Nanobody replacements against a bacterial DUF433 protein

The target is a bacterial DUF433 domain-containing protein, and the sequence used may be just one domain of it. Its site combines helical surfaces with short strands and loops, where charged residues border hydrophobic patches.

Target sequence: MGARQSTAEAVLSCVEQTQVQRTEHPHIVRIPGVCGGEPVIENTRISVRLIAGYYKAGMTVEEILRDYPHLAAAAVYDAISYYIDHQAEIEALIEANRIEHVLQRTGLQLGKDGIISRPNQA

The binder is a 116-residue nanobody (VHH) with this starting sequence: EVQLVESGGGLVQPGRSLTLSCAASGFTVSSNFTGWYRQAPGKQRELVAAIYEYQPLYADSVKGRFTISRDNAKNSIYLQMNSLRPEDTALYYCAALLLEEGLFYWGQGTQVTVSS

All structures and outcomes here are computed, with each verdict resting on a score for the predicted interface and none on a measurement. Residues are numbered sequentially along each chain, without an antibody numbering scheme. Each candidate is made from the baseline, meaning the best design so far, and is compared with it. Replacements are always in the binder.

1. Tyr52 to Asp, Tyr54 to Thr and Leu57 to Met, all in CDR2, give a far poorer predicted binder. In the baseline, binder Tyr52 lies against target Ile99 and Val102, binder Tyr54 covers target Leu50, Gly53 and Tyr54, and binder Leu57 meets target Ile99 and Leu110. The candidate cannot be placed reliably. Stripping aromatic rings from hydrophobic surfaces is a plausible cause, though the replacements cannot be judged separately.

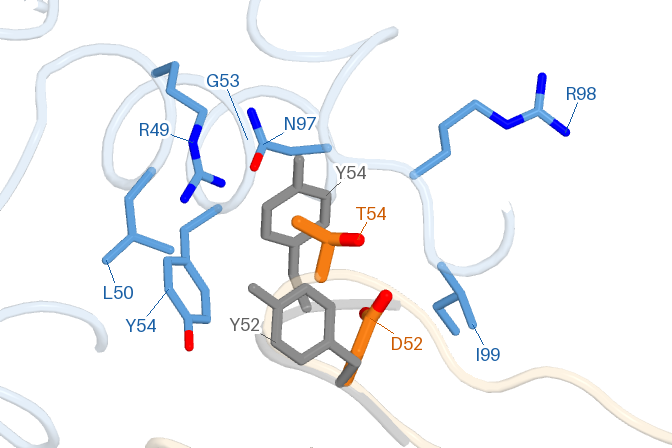
Tyr54 to Thr and Tyr52 to Asp are overlaid on the earlier pose near target Leu50, Tyr54 and Ile99, with old side chains gray, new ones orange and target residues blue. Here and below, any dashes link polar atoms that lie close in one sampled model; some don't hold up in repeat predictions, and the text doesn't count them.

2. Tyr54 to Pro in CDR2, with Leu99 to Phe and Gly102 to Glu in CDR3, is far inferior by the score. Beforehand, binder Tyr54 rests on a target helix, binder Leu99 contacts target Val102, and binder Gly102 only grazes target Arg118. No dependable pose emerges afterward. Proline removes the aromatic face and constrains the backbone, but either CDR3 change could also contribute.

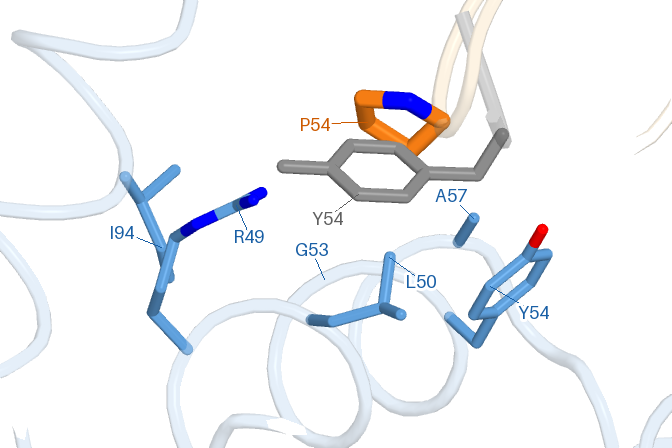
Tyr54 to Pro is overlaid on the earlier pose beside target Leu50, Gly53, Tyr54 and Ala57.

3. Ser30 to Arg in CDR1 makes a better predicted binder and becomes the baseline. Serine has no persistent contact, whereas arginine hydrogen-bonds to the backbone of target Asp67 and lies against target Tyr68. The gain probably comes from reach, since the long side chain spans a gap that serine cannot. Although target Asp67 is acidic, the modelled bond is to its main chain and is not a salt bridge.

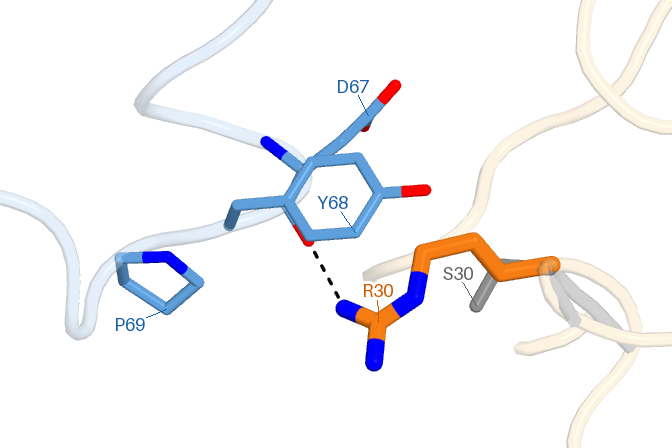
Ser30 to Arg is shown with target Asp67, Tyr68 and Pro69.

4. With Glu53 to Gln in CDR2, the candidate is far inferior by the score. Glutamate forms a salt bridge with target Arg49 and sits against target Leu50. Glutamine keeps the leucine contact but loses the salt bridge. Because the side chains are nearly the same size, the comparison points to the negative charge as the important feature.

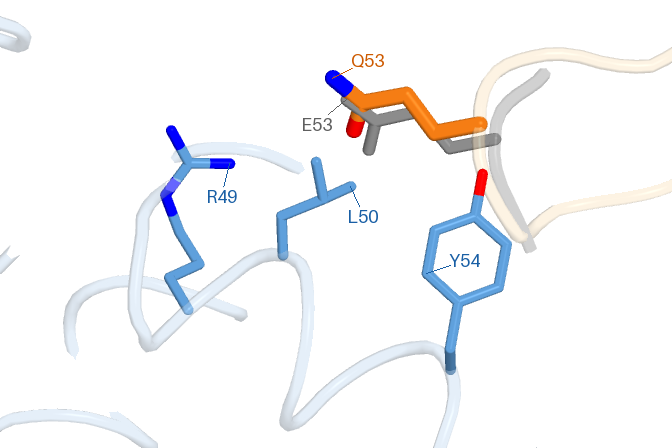
Glu53 to Gln appears beside target Arg49, Leu50 and Tyr54.

5. Tyr54 to Asp yields a much poorer predicted binder. The ring that covers target Leu50, Gly53 and Tyr54 is gone, and the nanobody's placement becomes uncertain. A glycine in a helix leaves a shallow hollow that a flat ring can fill. Aspartate is probably too short for this, and its charge is costly to bury.

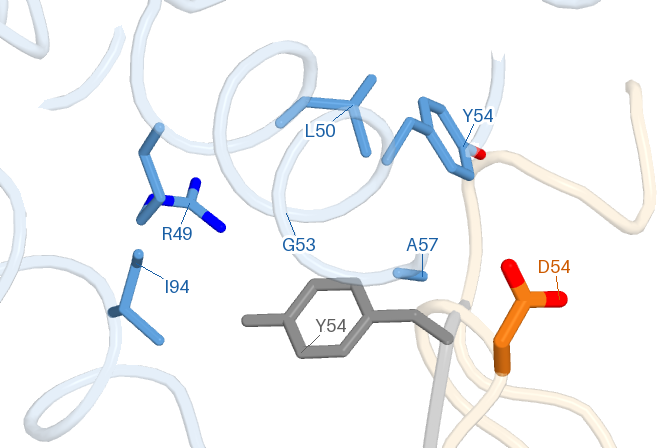
Tyr54 to Asp is drawn with target Arg49, Leu50, Gly53 and Tyr54.

6. Tyr54 to Asn is also far inferior by the score. The tyrosine's contacts with the target helix give way to a complex too uncertain to interpret. Asparagine resembles aspartate but is neutral, so charge alone is unlikely to explain the previous result. Loss of the broad ring fits both.

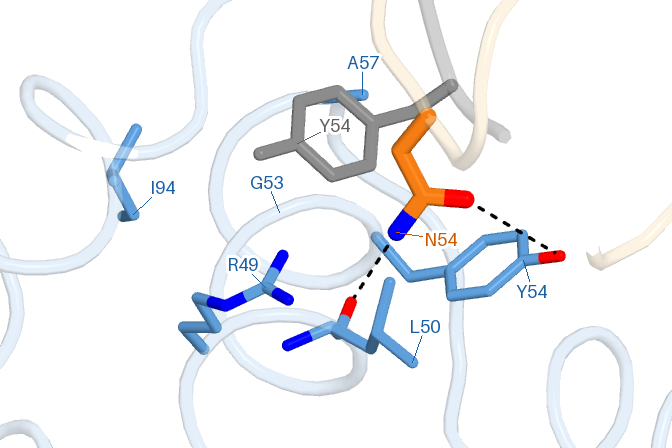
Target Leu50, Gly53, Tyr54 and Ala57 surround the replacement Tyr54 to Asn.

7. Glu53 to Asp produces a far poorer predicted binder. The baseline glutamate pairs with target Arg49 and touches target Leu50, while the candidate has no trustworthy pose. Aspartate keeps the charge but is a methylene shorter. Read alongside the glutamine result, this suggests that the position needs reach as well as charge.

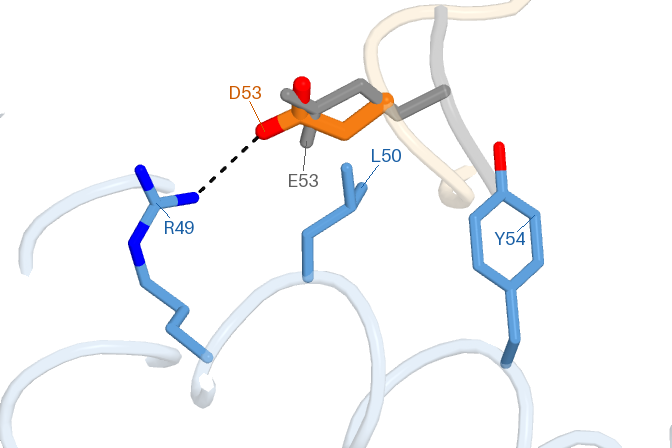
Glu53 to Asp is shown near target Arg49, Leu50 and Tyr54.

8. Glu53 to Trp leaves the candidate far inferior by the score. Tryptophan cannot reproduce the salt bridge to target Arg49, and no convincing alternative arrangement appears. Hydrophobic bulk near target Leu50 seems to be no substitute for the charge pair, and it may also crowd the site.

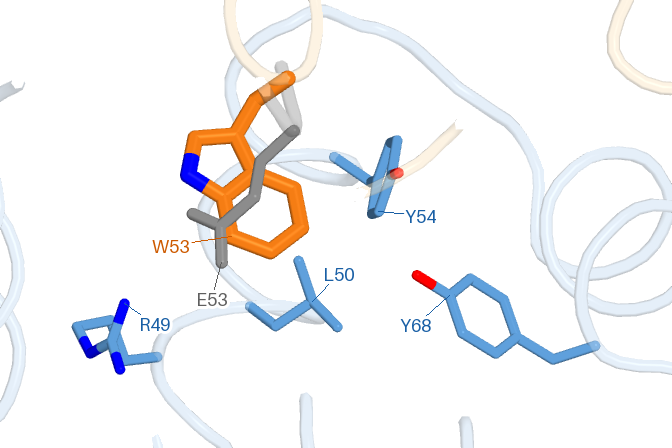
Glu53 to Trp appears with target Arg49, Leu50, Tyr54 and Tyr68.

9. Glu100 to Asp in CDR3 is about level by the score, so the baseline keeps glutamate. Neither side chain holds a lasting contact with the target. The same shortening that is so costly at binder position 53 makes little difference here, presumably because there is no partner to reach.

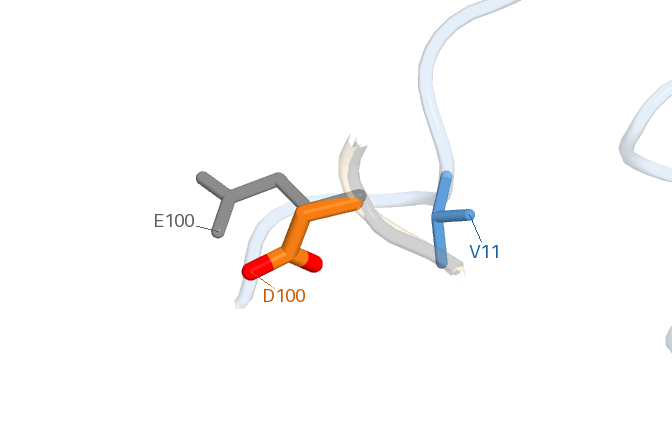
Glu100 to Asp is shown with target Val11, the old binder overlaid on the new pose.

10. Leu97 to Ile in CDR3 gives a comparable predicted binder and is not carried forward. Leucine leans on target Leu108, whereas isoleucine, which branches closer to the backbone, makes no consistent contact. The unchanged outcome suggests that this particular contact contributes little.

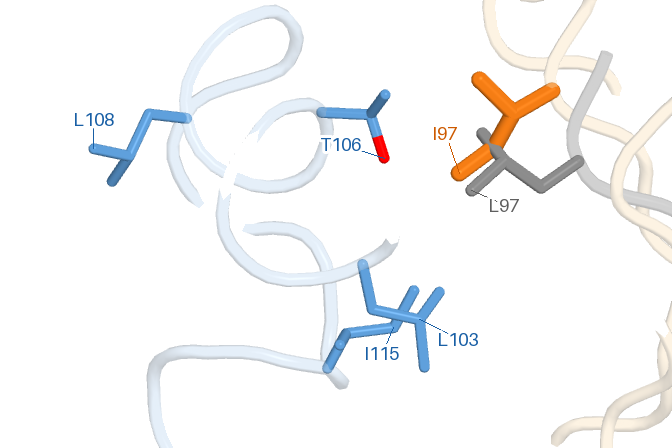
Leu97 to Ile is drawn among target Leu103, Thr106, Leu108 and Ile115.

11. Combining Arg30 to Lys, Tyr52 to Gln and Gln55 to Tyr makes a much poorer predicted binder. In the baseline, binder Arg30 engages target Asp67 and Tyr68, and binder Tyr52 meets target Ile99 and Val102. Binder Gln55, in CDR2, hydrogen-bonds to the backbone of target Asn97 and Ile99 and lies along target Arg98. The candidate's pose is unresolved. Any of these interactions could be disturbed, so no single replacement takes the blame.

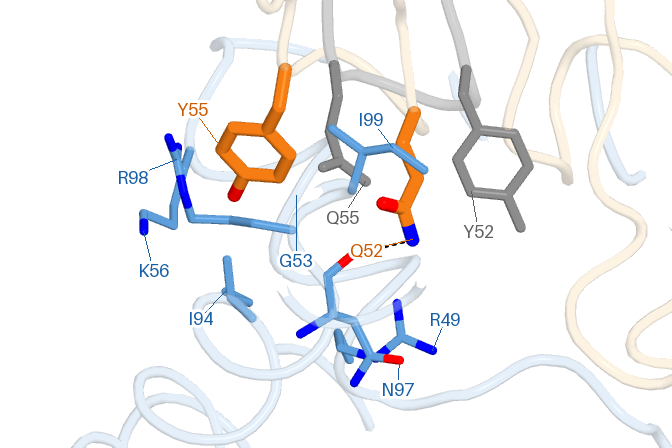
Gln55 to Tyr and Tyr52 to Gln are shown near target Asn97, Arg98 and Ile99.

12. Tyr52 to Ile, on its own, is far inferior by the score. Tyrosine lies against target Ile99 and Val102, and with isoleucine the complex is no longer predicted with confidence. Hydrophobic character alone appears insufficient. The position may need the length or flat shape of the ring.

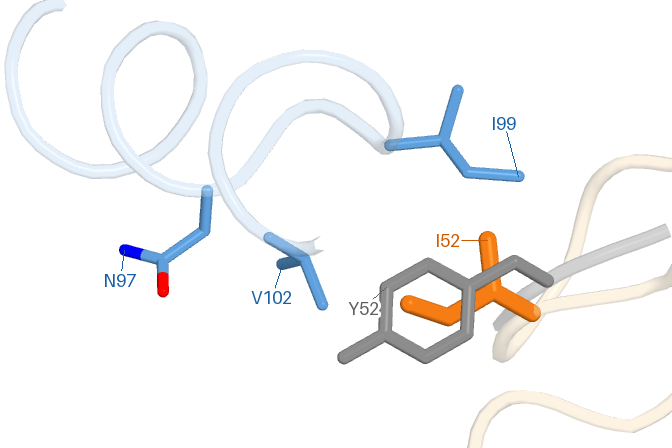
Tyr52 to Ile appears beside target Asn97, Ile99 and Val102.

13. Tyr54 to Leu results in a far poorer predicted binder. Leucine is chemically compatible with the patch formed by target Leu50, Gly53 and Tyr54, yet the candidate finds no reliable placement. A branched aliphatic side chain probably cannot cover this helical surface as an aromatic ring does.

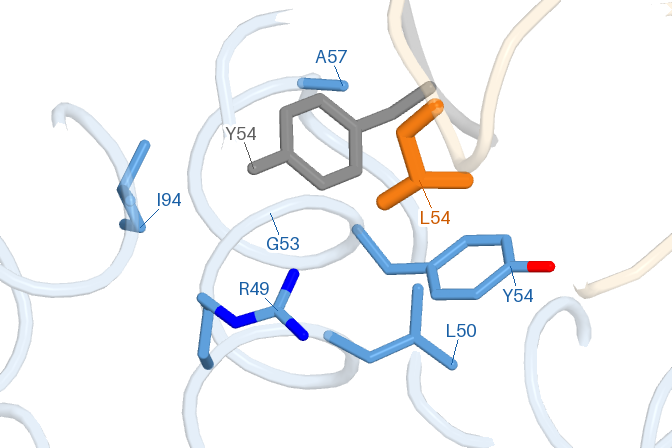
Tyr54 to Leu is shown with target Leu50, Gly53, Tyr54 and Ala57.

14. Glu53 to Gln, Leu57 to His and Phe104 to Glu together are far inferior by the score. The baseline has binder Glu53 paired with target Arg49, binder Leu57 against target Leu110, and Phe104 of CDR3 against target Ile116. The new contacts cannot be read with confidence. Glu53 to Gln causes a large drop by itself in candidate 4, so this result says little about the other replacements.

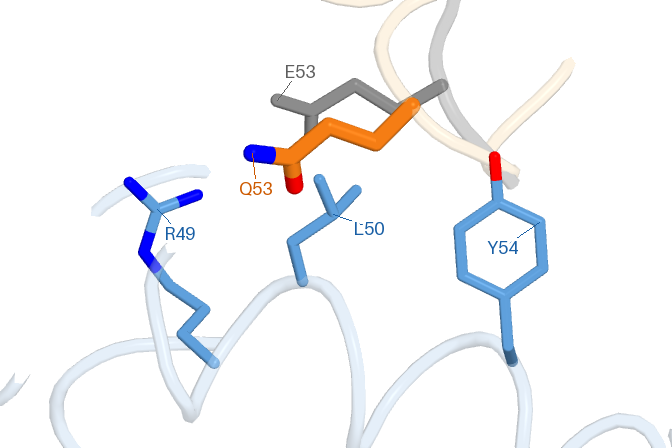
Target Arg49, Leu50 and Tyr54 are drawn around Glu53 to Gln.

15. Phe33 to Tyr in CDR1, with Tyr54 to Trp and Gln55 to Glu in CDR2, gives a better predicted binder, and all three join Arg30 in the baseline. Binder Tyr33 keeps the phenylalanine's contacts with target Ile99 and Ile116. Binder Trp54 still covers target Leu50, Gly53 and Tyr54 and extends to target Ala57. Binder Glu55 trades the backbone hydrogen bonds to target Asn97 and Ile99 for a salt bridge with target Arg98. Meanwhile, binder Tyr52 loses touch with target Val102. The wider ring and the new charge pair are both plausible sources of the gain, but none of the replacements is tested alone.

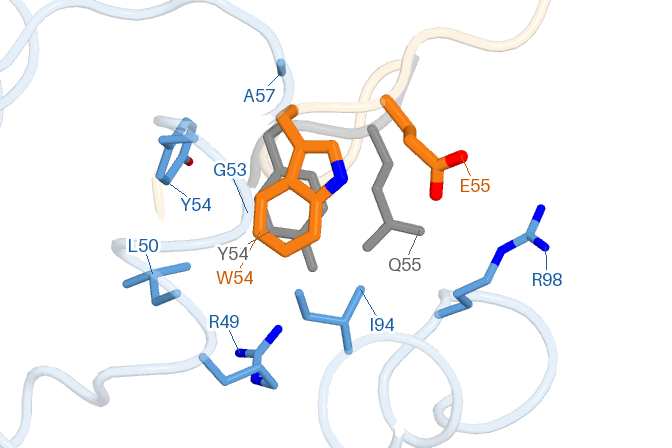
Tyr54 to Trp and Gln55 to Glu appear with target Leu50, Gly53, Tyr54, Ala57 and Arg98.

16. With Arg30 to Tyr, Leu57 to Pro and Leu99 to Gly, the candidate is a much poorer predicted binder. Before the change, binder Arg30 contacts target Asp67 and Tyr68, binder Leu57 only brushes target Leu110, and binder Leu99 rests on target Val102. No credible pose remains. Lost side-chain contacts may be responsible, as may altered loop shapes, since proline restricts a backbone and glycine loosens it.

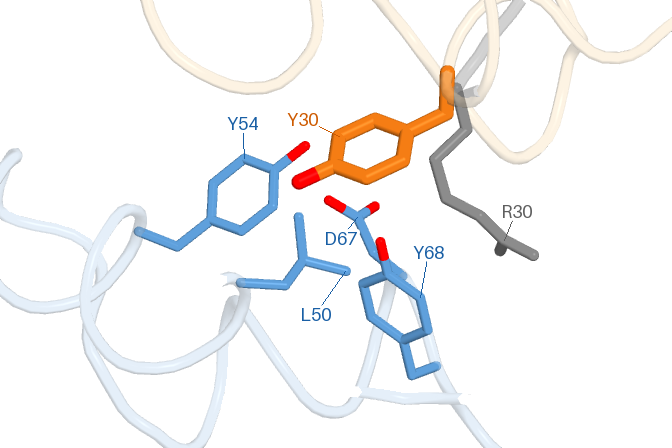
Arg30 to Tyr is overlaid on the earlier pose near target Asp67 and Tyr68.

17. Tyr33 to Arg is far inferior by the score. Tyrosine sits against target Ile99 and Ile116, and the arginine candidate cannot be docked with any certainty. Phenylalanine and tyrosine both make these contacts, so the likely problem is exchanging a ring for a flexible, charged group on a nonpolar patch.

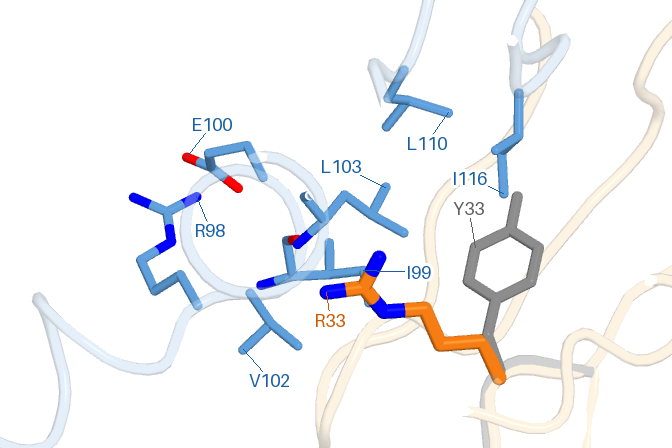
Tyr33 to Arg is overlaid on the earlier pose among target Ile99, Val102, Leu103 and Ile116.

18. Leu57 to Thr is superior by the score and enters the baseline. Leucine makes only marginal contact with target Leu110, and threonine has no persistent partner on the target. The contacts do not explain the gain. A smaller, more polar residue may suit this edge of CDR2, but that is conjecture.

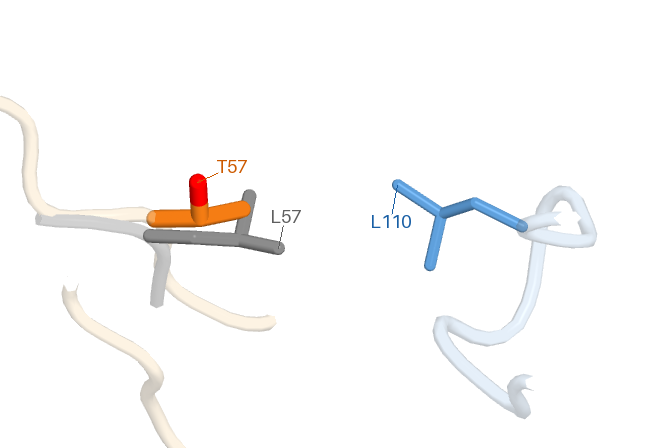
Leu57 to Thr is shown beside target Leu110.

Candidate 18 is the best design overall and a far better predicted binder than the start. It carries Ser30 to Arg, Phe33 to Tyr, Tyr54 to Trp, Gln55 to Glu and Leu57 to Thr, and its interface is modelled with moderate confidence.

Final sequence: EVQLVESGGGLVQPGRSLTLSCAASGFTVRSNYTGWYRQAPGKQRELVAAIYEWEPTYADSVKGRFTISRDNAKNSIYLQMNSLRPEDTALYYCAALLLEEGLFYWGQGTQVTVSS

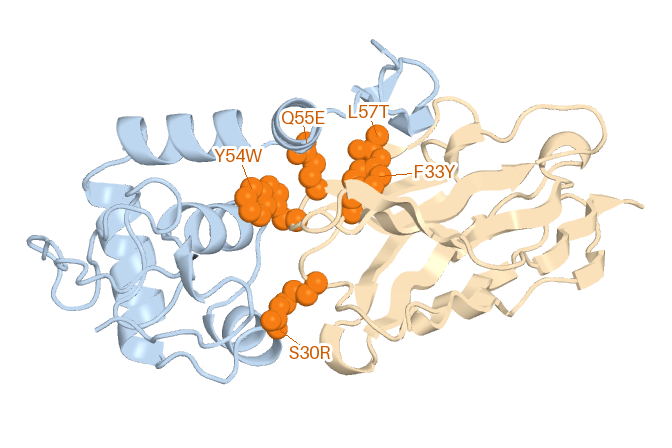
The whole final complex is shown with the target pale blue, the binder pale orange and the side chains that differ from the start as orange spheres.

Against this target, the predictions favor a CDR2 that combines aromatic rings with well-placed acids. Binder position 53 needs glutamate to reach target Arg49. Position 54 needs a broad ring, tyrosine or tryptophan, over the helix around target Gly53, and position 52 favors tyrosine against target Ile99. Binder Glu55 pairs with target Arg98, although its benefit is seen only together with Tyr33 and Trp54. At binder position 57, threonine is preferred to leucine in the final setting.

In CDR1, the predictions favor arginine at position 30, reaching target Asp67 and Tyr68, and an aromatic residue at position 33 against target Ile99 and Ile116. In CDR3, Leu99 and Phe104 cover target Val102 and Ile116 respectively, though neither is varied alone, while positions 97 and 100 tolerate conservative changes. The framework adds modelled contacts whose importance is untested: binder Tyr37 and Leu47 meet the strand at target Gly114, binder Arg70 hydrogen-bonds to target Tyr54, and binder Asn72 to target Asp67.

The changes to avoid, by these predictions, are neutralizing or shortening binder Glu53, giving up the aromatic ring at binder position 52 or 54 even for an aliphatic hydrophobe, and putting a charged residue such as arginine on the nonpolar patch beneath binder position 33.